# Tuning a nanobody against a Bradyrhizobium Rap1a-domain protein

The target is a Rap1a immunity protein domain-containing protein from Bradyrhizobium sp., and the sequence shown may be just one domain of it.

Target sequence: MIKSPGIAIIASITMLPGGLPASDANAQALTVEQFQHPKGERDLNYNKSYLEGIRDGLIAYNMSVEDRLFCLGGMPPLLTFEQASDTLLKWARKRKGDAAGLPLGLALLYSLKESFPCKSPPR

Starting binder, a 113-residue nanobody: DVQLVESGGGLVQPGGSLRLSCAASESISSLGLMAWYRQGPGEQRELVAVITRGGTTGYADSVKGRFTISRDNAKNMVYLLMSNLRPEDTAVYYCNRYAGEPWGQGTQVTVSS

Predicted starting complex, target first:
């Protein structure tokens, strides 16, 4: 019984609709390395949908808690797929392969925390 | 493409309330994370509230405690109940999936005495 909200959201994204039914129980989350090396358009489309699902879960969680994990700043952004992907890939490149085995959701979270740190809250 | 129609805006005095509605052309269950945004005069569009398919909500700090987002998946509706309205809440309000396109025309909310 795993009840971590962030982990549960990520696991749900990787396991459910229209996916690969035969391997759901043993499926691994998409890794940084897999995201970096798509093989053709099918991988690109899958990777985009996967990252968007993770992004949506992180955004919802981050807005639901008092102590935000990252802060998208006074200029609002929408965190588009392109911005999320770029943020993650720049972060991974700095790590020179050390992040390759990380689940994409953790990598996205860490990259957002580094790129969009929360400042001291105003009074 | 999903079509989203916002309604329920209007002119209201400070401290007043309004309920915005968003009608979707497709099932919002399949759209996932739904959101309300607003764009004030001369400002960029900002995220106001989000709601997951399962009903978990999140709010921008400026509206927390005053605004309530809800969804009715059976009716393909998303709502924003705005209470204790302030002049700085004046904006065009838009409904969409998170980071989605295209945008509807929005609904104008004006808070003025």
């Amino acid at each position: 019984m795993i009840k971590s909200p962030g982990i549960a959201i990520i696991a749900s994204i990787t396991m459910l609709p229209g996916g690969l039914p035969a391997s759901d129980a043993n499926a691994q989350a998409l890794t940084v390395e897999q995201f970096q090396h798509p093989k053709g358009e099918r991988d690109l489309n899958y990777n985009k949908s996967y990252l968007e699902g993770i992004r949506d879960g992180l955004i919802a969680y981050n807005m639901s808690v008092e102590d935000r994990l990252f802060c998208l700043g006074g200029m609002p952004p929408l965190l588009t797929f392109e911005q999320a992907s770029d943020t993650l890939l720049k972060w991974a490149r700095k790590r020179k392969g050390d992040a390759a085995g990380l689940p994409l959701g953790l990598a996205l979270l860490y990259s957002l925390k580094e790129s969009f740190p929360c400042k001291s809250p105003p009074r | 493409d999903v079509q989203l129609v916002e309604s329920g805006g209007g002119l209201v005095q400070p401290g007043g309330s309004l309920r915005l509605s968003c009608a979707a052309s497709e099932s919002i269950s399949s759209l996932g994370l739904m959101a309300w945004y607003r764009q004030g005069p001369g400002e960029q569009r900002e995220l106001v509230a989000v709601i997951t398919r399962g009903g978990t909500t999140g709010y921008a700090d400026s509206v927390k405690g005053r605004f309530t987002i809800s969804r009715d998946n059976a009716k393909n509706m998303v709502y924003l109940l705005m209470s204790n309205l302030r002049p700085e809440d004046t904006a065009v309000y838009y409904c969409n999936r998170y980071a989605g396109e295209p945008w509807g025309q929005g609904t104008q909310v004006t808070v003025s005495s």

The site has a helical part, where target I59, A60 and M63 offer nonpolar surface near the charged E52, R55 and D56, and a loop part that includes target R68 and the stretch from M75 to T80. Numbering runs sequentially along each chain rather than following an antibody scheme, and residues belong to the binder unless marked as the target's. All structures and binding effects here are computed, not measured.

## 1. T52G

With T52G, the modeled complex seems about as tightly bound as the start. T52, in CDR2, only grazes target A60, and glycine makes no lasting contact, so there is probably little to lose. The starting design is kept.

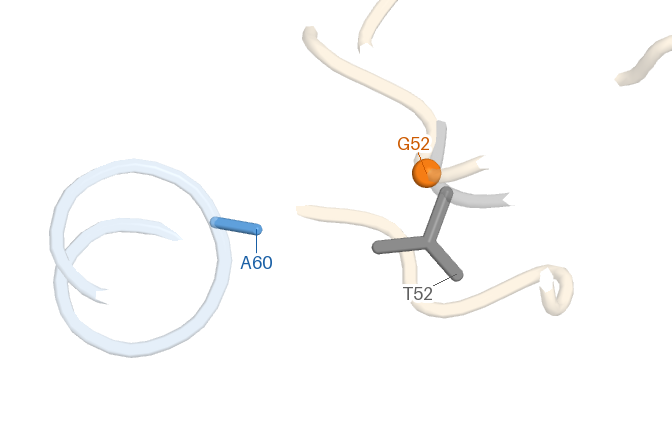
T52G beside target A60, with the old side chain in gray, the new one in orange and the target's residues in blue. Throughout, dashed lines are the polar contacts of just the one model drawn; the text goes by what most predictions agree on, which may be fewer bonds.

## 2. A99E

Predicted binding after A99E is better than that of the starting design. In CDR3, alanine scarcely reaches target R55, L78 and L79. Glutamate forms a salt bridge with target R55, rests against target R55 and T80, and hydrogen-bonds to the backbone of target F81. These gains apparently outweigh the like charge of nearby target E52, and A99E is carried forward.

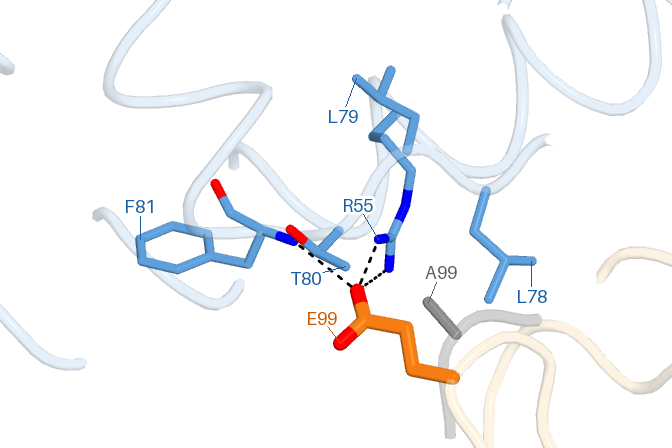
A99E with target R55, L78, L79, T80 and F81.

## 3. L33I

This candidate models L33I, which appears to impair binding severely. L33, in CDR1, lies against target D56 and I59, but with isoleucine the binder cannot be placed reliably. Isoleucine branches closer to the backbone and may fit poorly here, though there are no new contacts to confirm that. Leucine stays.

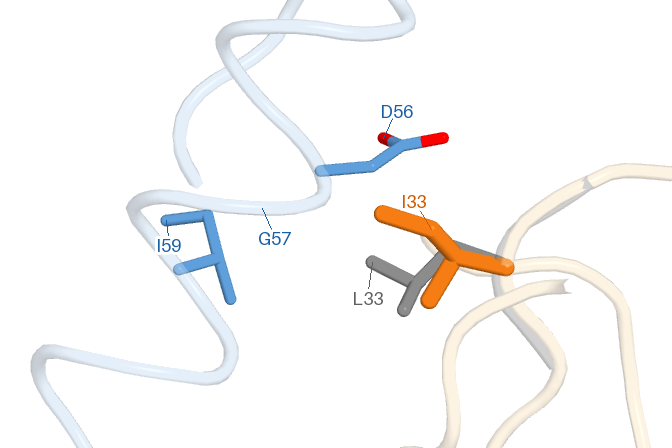
L33I laid onto the earlier design's pose, near target D56, G57 and I59.

## 4. R53S/E99D

After R53S/E99D, the binder is predicted to hold the target more loosely than the best design so far does. Position 53, in CDR2, makes no stable contact with either side chain. D99 keeps the salt bridge and backbone hydrogen bond, but no longer lies along target R55, and its acidic neighbor is now target E82 instead of E52. Aspartate's shorter reach may matter, although the mutations are not separated here. Neither is kept.

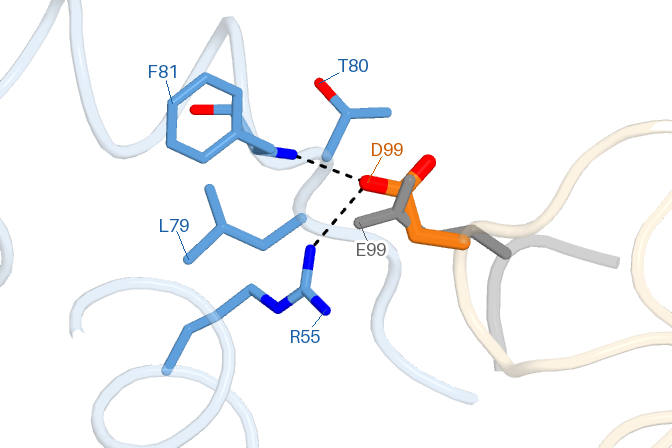
E99D with target R55, L79, T80 and F81.

## 5. T56M/Y59L

For T56M/Y59L, both in CDR2, predicted binding moves upward. T56 meets only target A60, whereas methionine spreads across target G57, A60 and Y61. Position 59 just brushes target M63 before and after. Broader nonpolar coverage of the helix is a plausible reason, but the gain belongs to the pair, and both mutations join A99E.

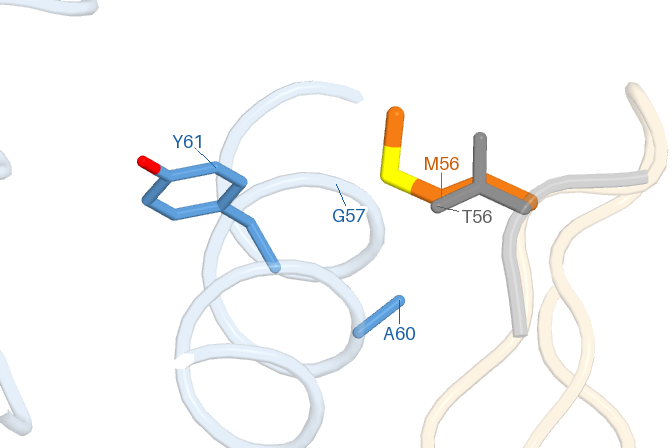
T56M with target G57, A60 and Y61.

## 6. T57Y/G58W

With T57Y/G58W, the modeled complex seems far more loosely bound than the best design so far. In CDR2, T57 skims target A60 and S64, and G58 skims target A60 and M63. The candidate has no dependable binding geometry, perhaps because large aromatic rings cannot fit so near the helix. Both mutations are dropped.

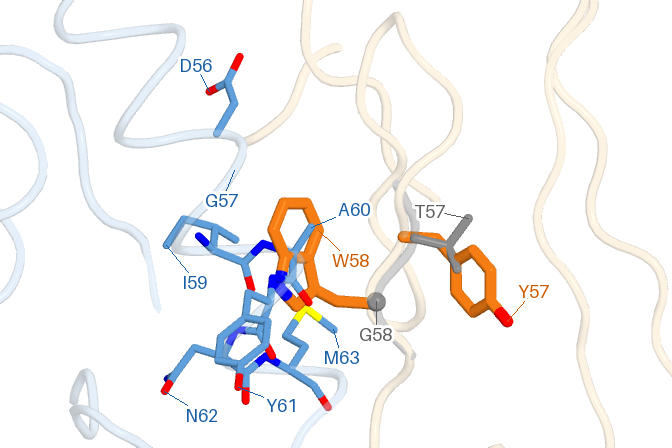
T57Y/G58W laid onto the earlier design's pose, near target residues including I59, A60 and M63.

## 7. G58S/E99D

Computed binding after G58S/E99D is worse than that of the best design so far. The binder sits differently, with S58 against target P76 instead of near target A60 and M63. D99 retains the salt bridge to target R55 and the bond to the target F81 backbone. This time it lies along target R55 and near E52, so the contact changes in candidate 4 are no general explanation for aspartate. The pair is set aside.

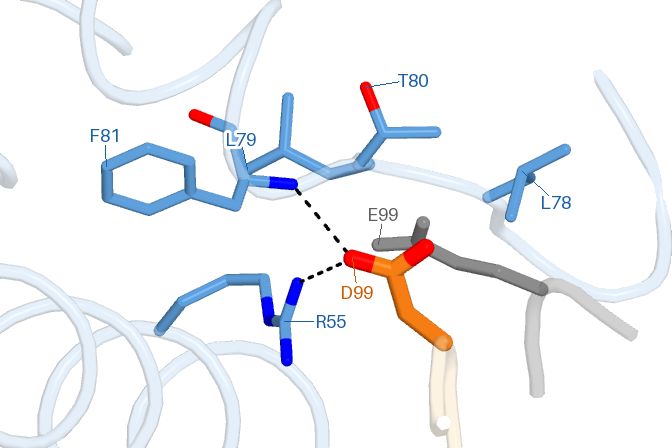
E99D with target R55, L78, L79, T80 and F81.

## 8. L33M

The mutation modeled here is L33M, and it appears to enhance binding. Methionine meets target D56 and I59 just as leucine does, while a backbone hydrogen bond to target D56 disappears, as does the packing of Y98 against target L79. These contacts do not explain the gain. Given L33I, one inference is that a flexible, unbranched chain settles more easily against the helix. L33M is carried forward.

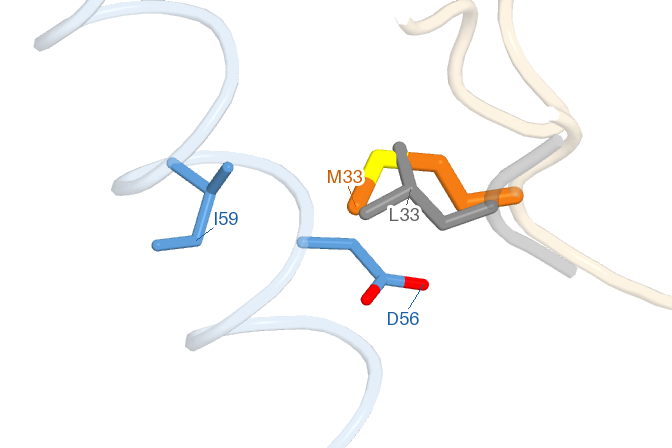
L33M with target D56 and I59.

## 9. G58S

After G58S alone, the binder is expected to grip far more loosely than the best design so far. Serine gains contact with target A60 and M63 and hydrogen-bonds to the target A60 backbone. However, T52 loses its contact with target D56, and T57 loses its backbone hydrogen bond to target S64. Even a small side chain here seems to disturb how the rest of CDR2 sits, and glycine stays.

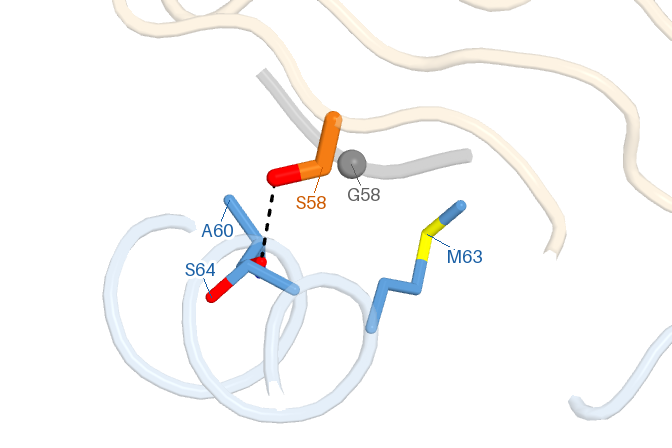
G58S with target A60, M63 and S64.

## 10. T52S/L59Y

For T52S/L59Y, predicted binding falls sharply below the best design so far. T52 by now rests against target D56, a contact serine loses, while Y59 only grazes target M63 and R68. Elsewhere, Y37 leaves target P76 and L78 and M56 leaves target G57, although E99 gains target L78. T52 may matter more than it does in candidate 1, or restoring tyrosine may be costly. Neither mutation is kept.

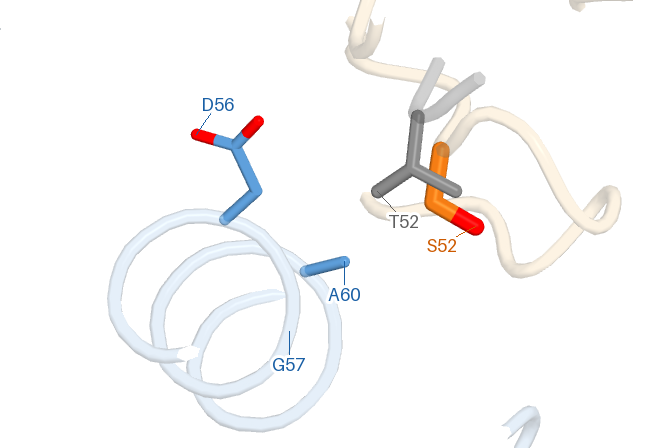
T52S with target D56, G57 and A60.

## 11. V50F/Y98M

With V50F/Y98M, the computed complex seems much more loosely bound than the best design so far. Beforehand, V50 in CDR2 sits against target A60 and M63, while Y98 in CDR3 lies against target R55, I59 and L78 and hydrogen-bonds to the target L79 backbone. Afterward, no reliable placement emerges. Crowding at 50 and loss of the ring at 98 could both contribute, and the pair is dropped.

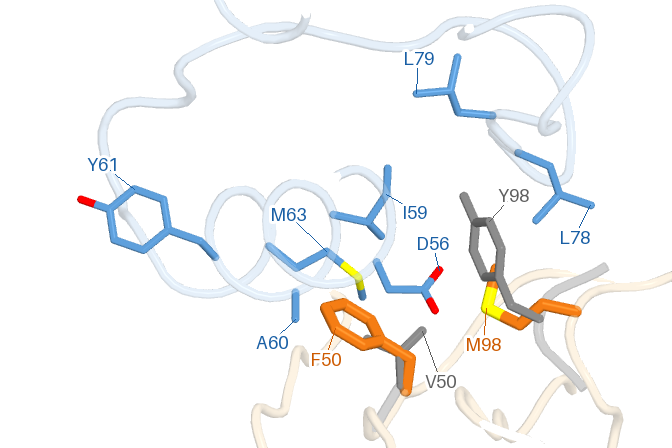
V50F/Y98M laid onto the earlier design's pose, near target residues including I59, A60, M63 and L78.

## 12. G58I

Predicted binding after G58I is far worse than that of the best design so far. Glycine lightly touches target A60, M63 and S64, and with isoleucine the binder's position becomes uncertain. Together with the serine and tryptophan candidates, this suggests that the helix leaves no room for a side chain. G58 remains.

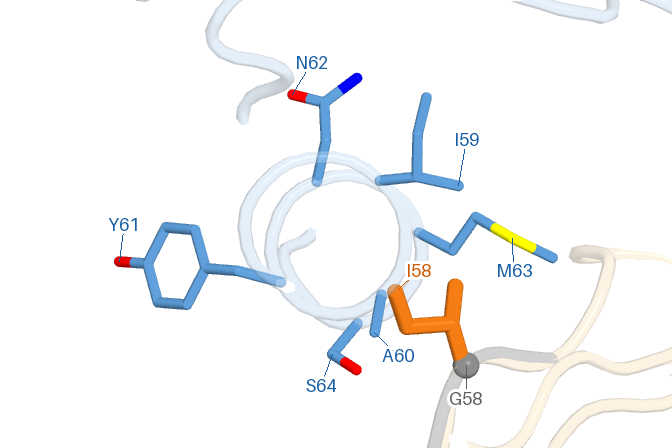
G58I laid onto the earlier design's pose, beside target I59 through S64.

## 13. L59S/Y98K

Modeled next is L59S/Y98K, which appears to weaken binding greatly. Position 59 remains in marginal contact with target M63. K98 keeps the bond to the target L79 backbone, but loses target I59 and brings a positive charge near target R55. Y37 also loses target L78, and T57 its bond to target S64. Repulsion and poorer packing are plausible causes, though L59S may share the blame. Neither is kept.

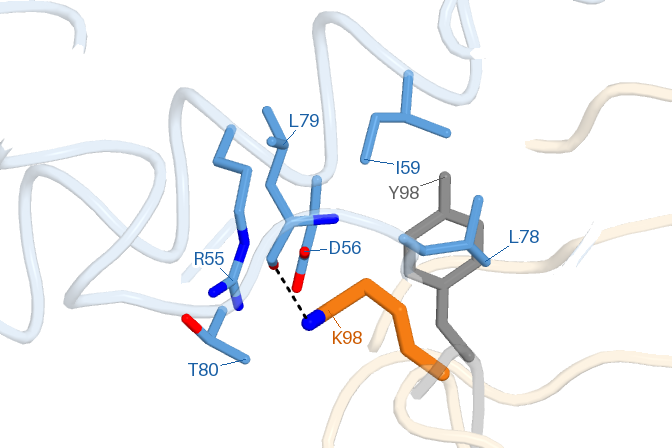
Y98K near target residues including R55, I59, L78 and L79, with the old binder laid onto the new pose.

## 14. Y98H/E99T

After Y98H/E99T, the binder's predicted hold is far looser than that of the best design so far. Histidine hydrogen-bonds to target R55 and the target L79 backbone but misses target I59, and Y37 loses target L78. Threonine keeps none of glutamate's contacts, including the salt bridge. Weakening these neighboring CDR3 positions together probably accounts for the drop, and both mutations are discarded.

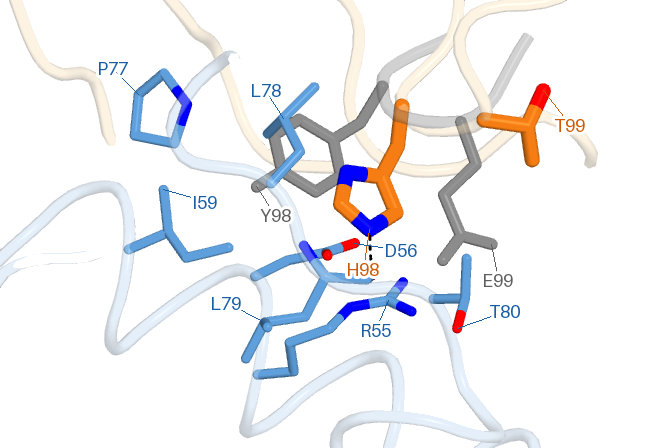
Y98H/E99T near target residues including R55, I59, L78, L79 and T80.

## 15. E99L

For E99L, predicted binding moves downward. Leucine lies against target L78 and T80, but its side chain can neither pair with target R55 nor accept a hydrogen bond from the target F81 backbone. Y37 again loses target L78. Nonpolar contact seems an inadequate substitute for those polar interactions, and E99 stays.

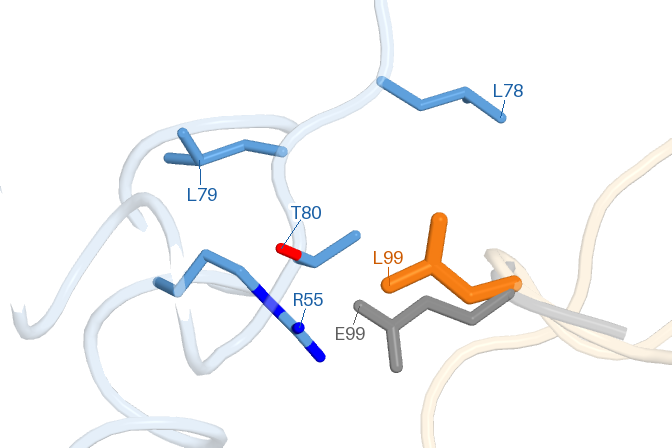
E99L near target R55, L78, L79 and T80, with the old binder laid onto the new pose.

## 16. L59H

With L59H, the modeled complex seems about as tightly bound as the best design so far. Histidine, like leucine, only brushes target M63, which may be why this change in chemistry is tolerated. Leucine is retained.

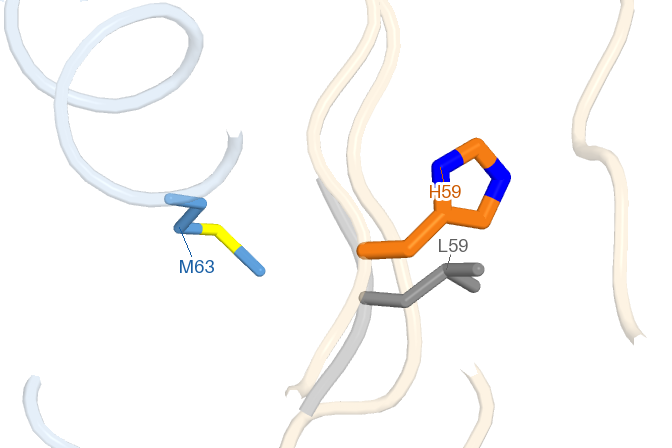
L59H beside target M63.

## 17. Y98M

Computed binding after Y98M is worse than that of the best design so far. Methionine still meets target I59 and L78 but gives up target R55 and the bond to the target L79 backbone. Y37 trades target L78 for packing and a hydrogen bond with target P77, M33 gains a backbone bond to target D56, and M56 loses target G57. The new contacts apparently fail to compensate, so Y98 stays. The loss is milder than in candidate 11, suggesting that V50F adds harm there.

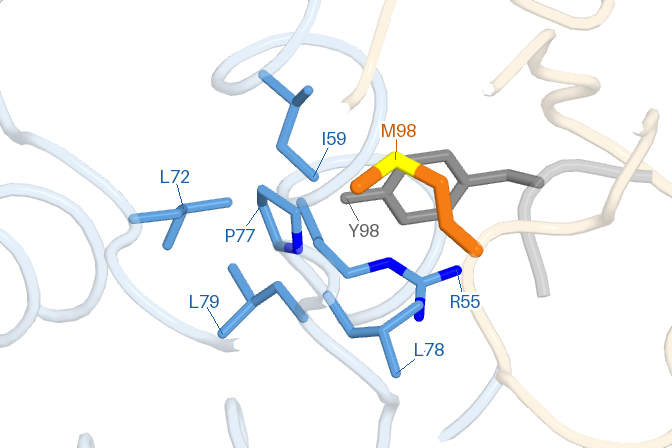
Y98M near target residues including R55, I59, P77, L78 and L79.

## 18. Y98V

This candidate models Y98V, which appears to impair binding heavily. Valine touches target L78 and bonds to it backbone to backbone, but loses target R55, I59 and L79. L47 gains target L78 as Y37 loses it, and E99 loses its bond to target F81. Valine is probably too short to span helix and loop, which methionine partly manages. Tyrosine is kept.

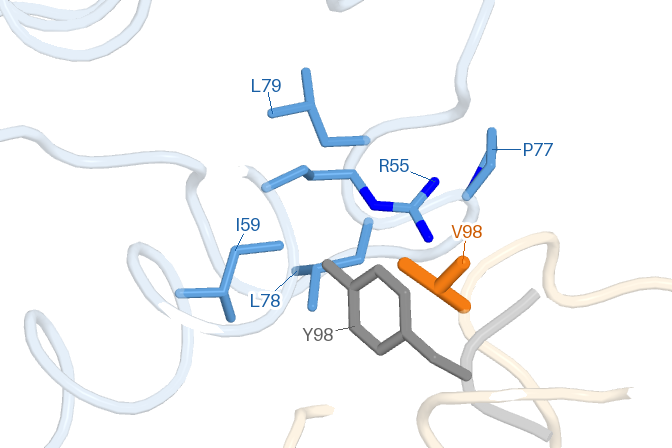
Y98V with target R55, I59, P77, L78 and L79.

## 19. V50E/Y98H

After V50E/Y98H, the binder is predicted to hold on far more loosely than the best design so far. No trustworthy arrangement is found, so the new contacts are unknown. Glutamate would put a charge where valine meets the nonpolar target A60 and M63, and histidine may again miss target I59. Their effects cannot be separated, and neither is kept.

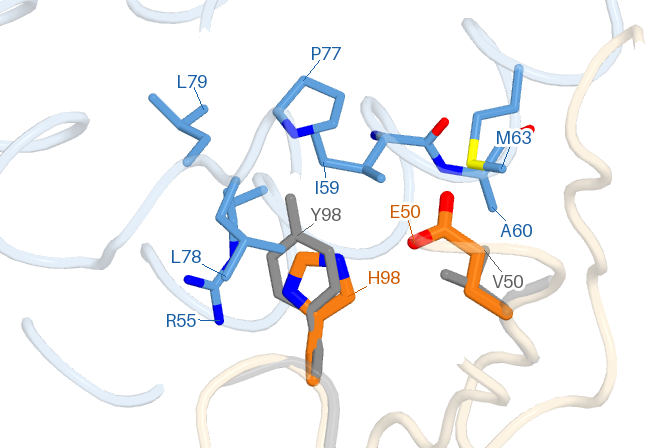
V50E/Y98H laid onto the earlier design's pose, near target residues including R55, I59, A60, M63 and L78.

## The final design and what the target wants

The best design overall is candidate 8, which carries L33M/T56M/Y59L/A99E. It is predicted to bind far better than the start, and its interface is modeled with confidence.

Final sequence: DVQLVESGGGLVQPGGSLRLSCAASESISSLGMMAWYRQGPGEQRELVAVITRGGMTGLADSVKGRFTISRDNAKNMVYLLMSNLRPEDTAVYYCNRYEGEPWGQGTQVTVSS

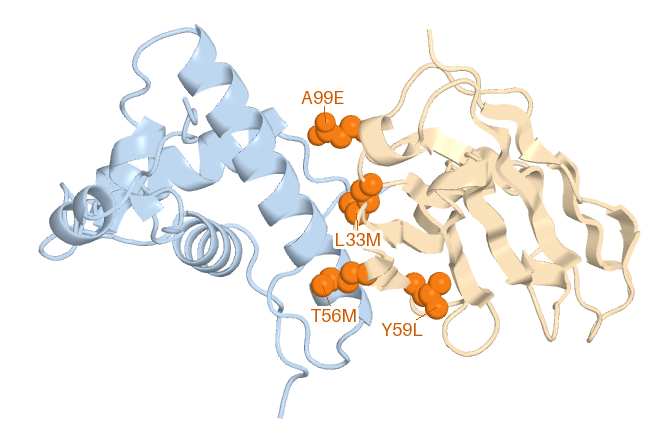
The whole final complex, with the target in pale blue, the binder in pale orange and the side chains that differ from the start as orange spheres.

The predictions favor a CDR3 that engages helix and loop together. Tyrosine suits position 98, apparently because it reaches target R55, I59 and L78 while the residue also bonds to the target L79 backbone. Glutamate suits position 99, pairing with target R55 and bonding to the target F81 backbone. Every candidate that replaces either residue fares worse.

Along the helix, the predictions favor nonpolar side chains of the appropriate shape: methionine at 33, a compact valine at 50, and methionine at 56, tested only together with leucine at 59. Glycine is preferred at 58, where it seems to let T52 and T57 reach target D56 and S64. The framework adds contacts that no mutation tests directly: Y37 with target P76 and L78, Q44 with target M75, L47 and K64 with target M63, and a salt bridge from D61 to target R68.

The predictions disfavor a side chain at 58, isoleucine at 33, a short residue at 98 and loss of the negative charge at 99. On weaker evidence from paired mutations, they also argue against bulk or negative charge at 50, positive charge at 98 and the shorter aspartate at 99.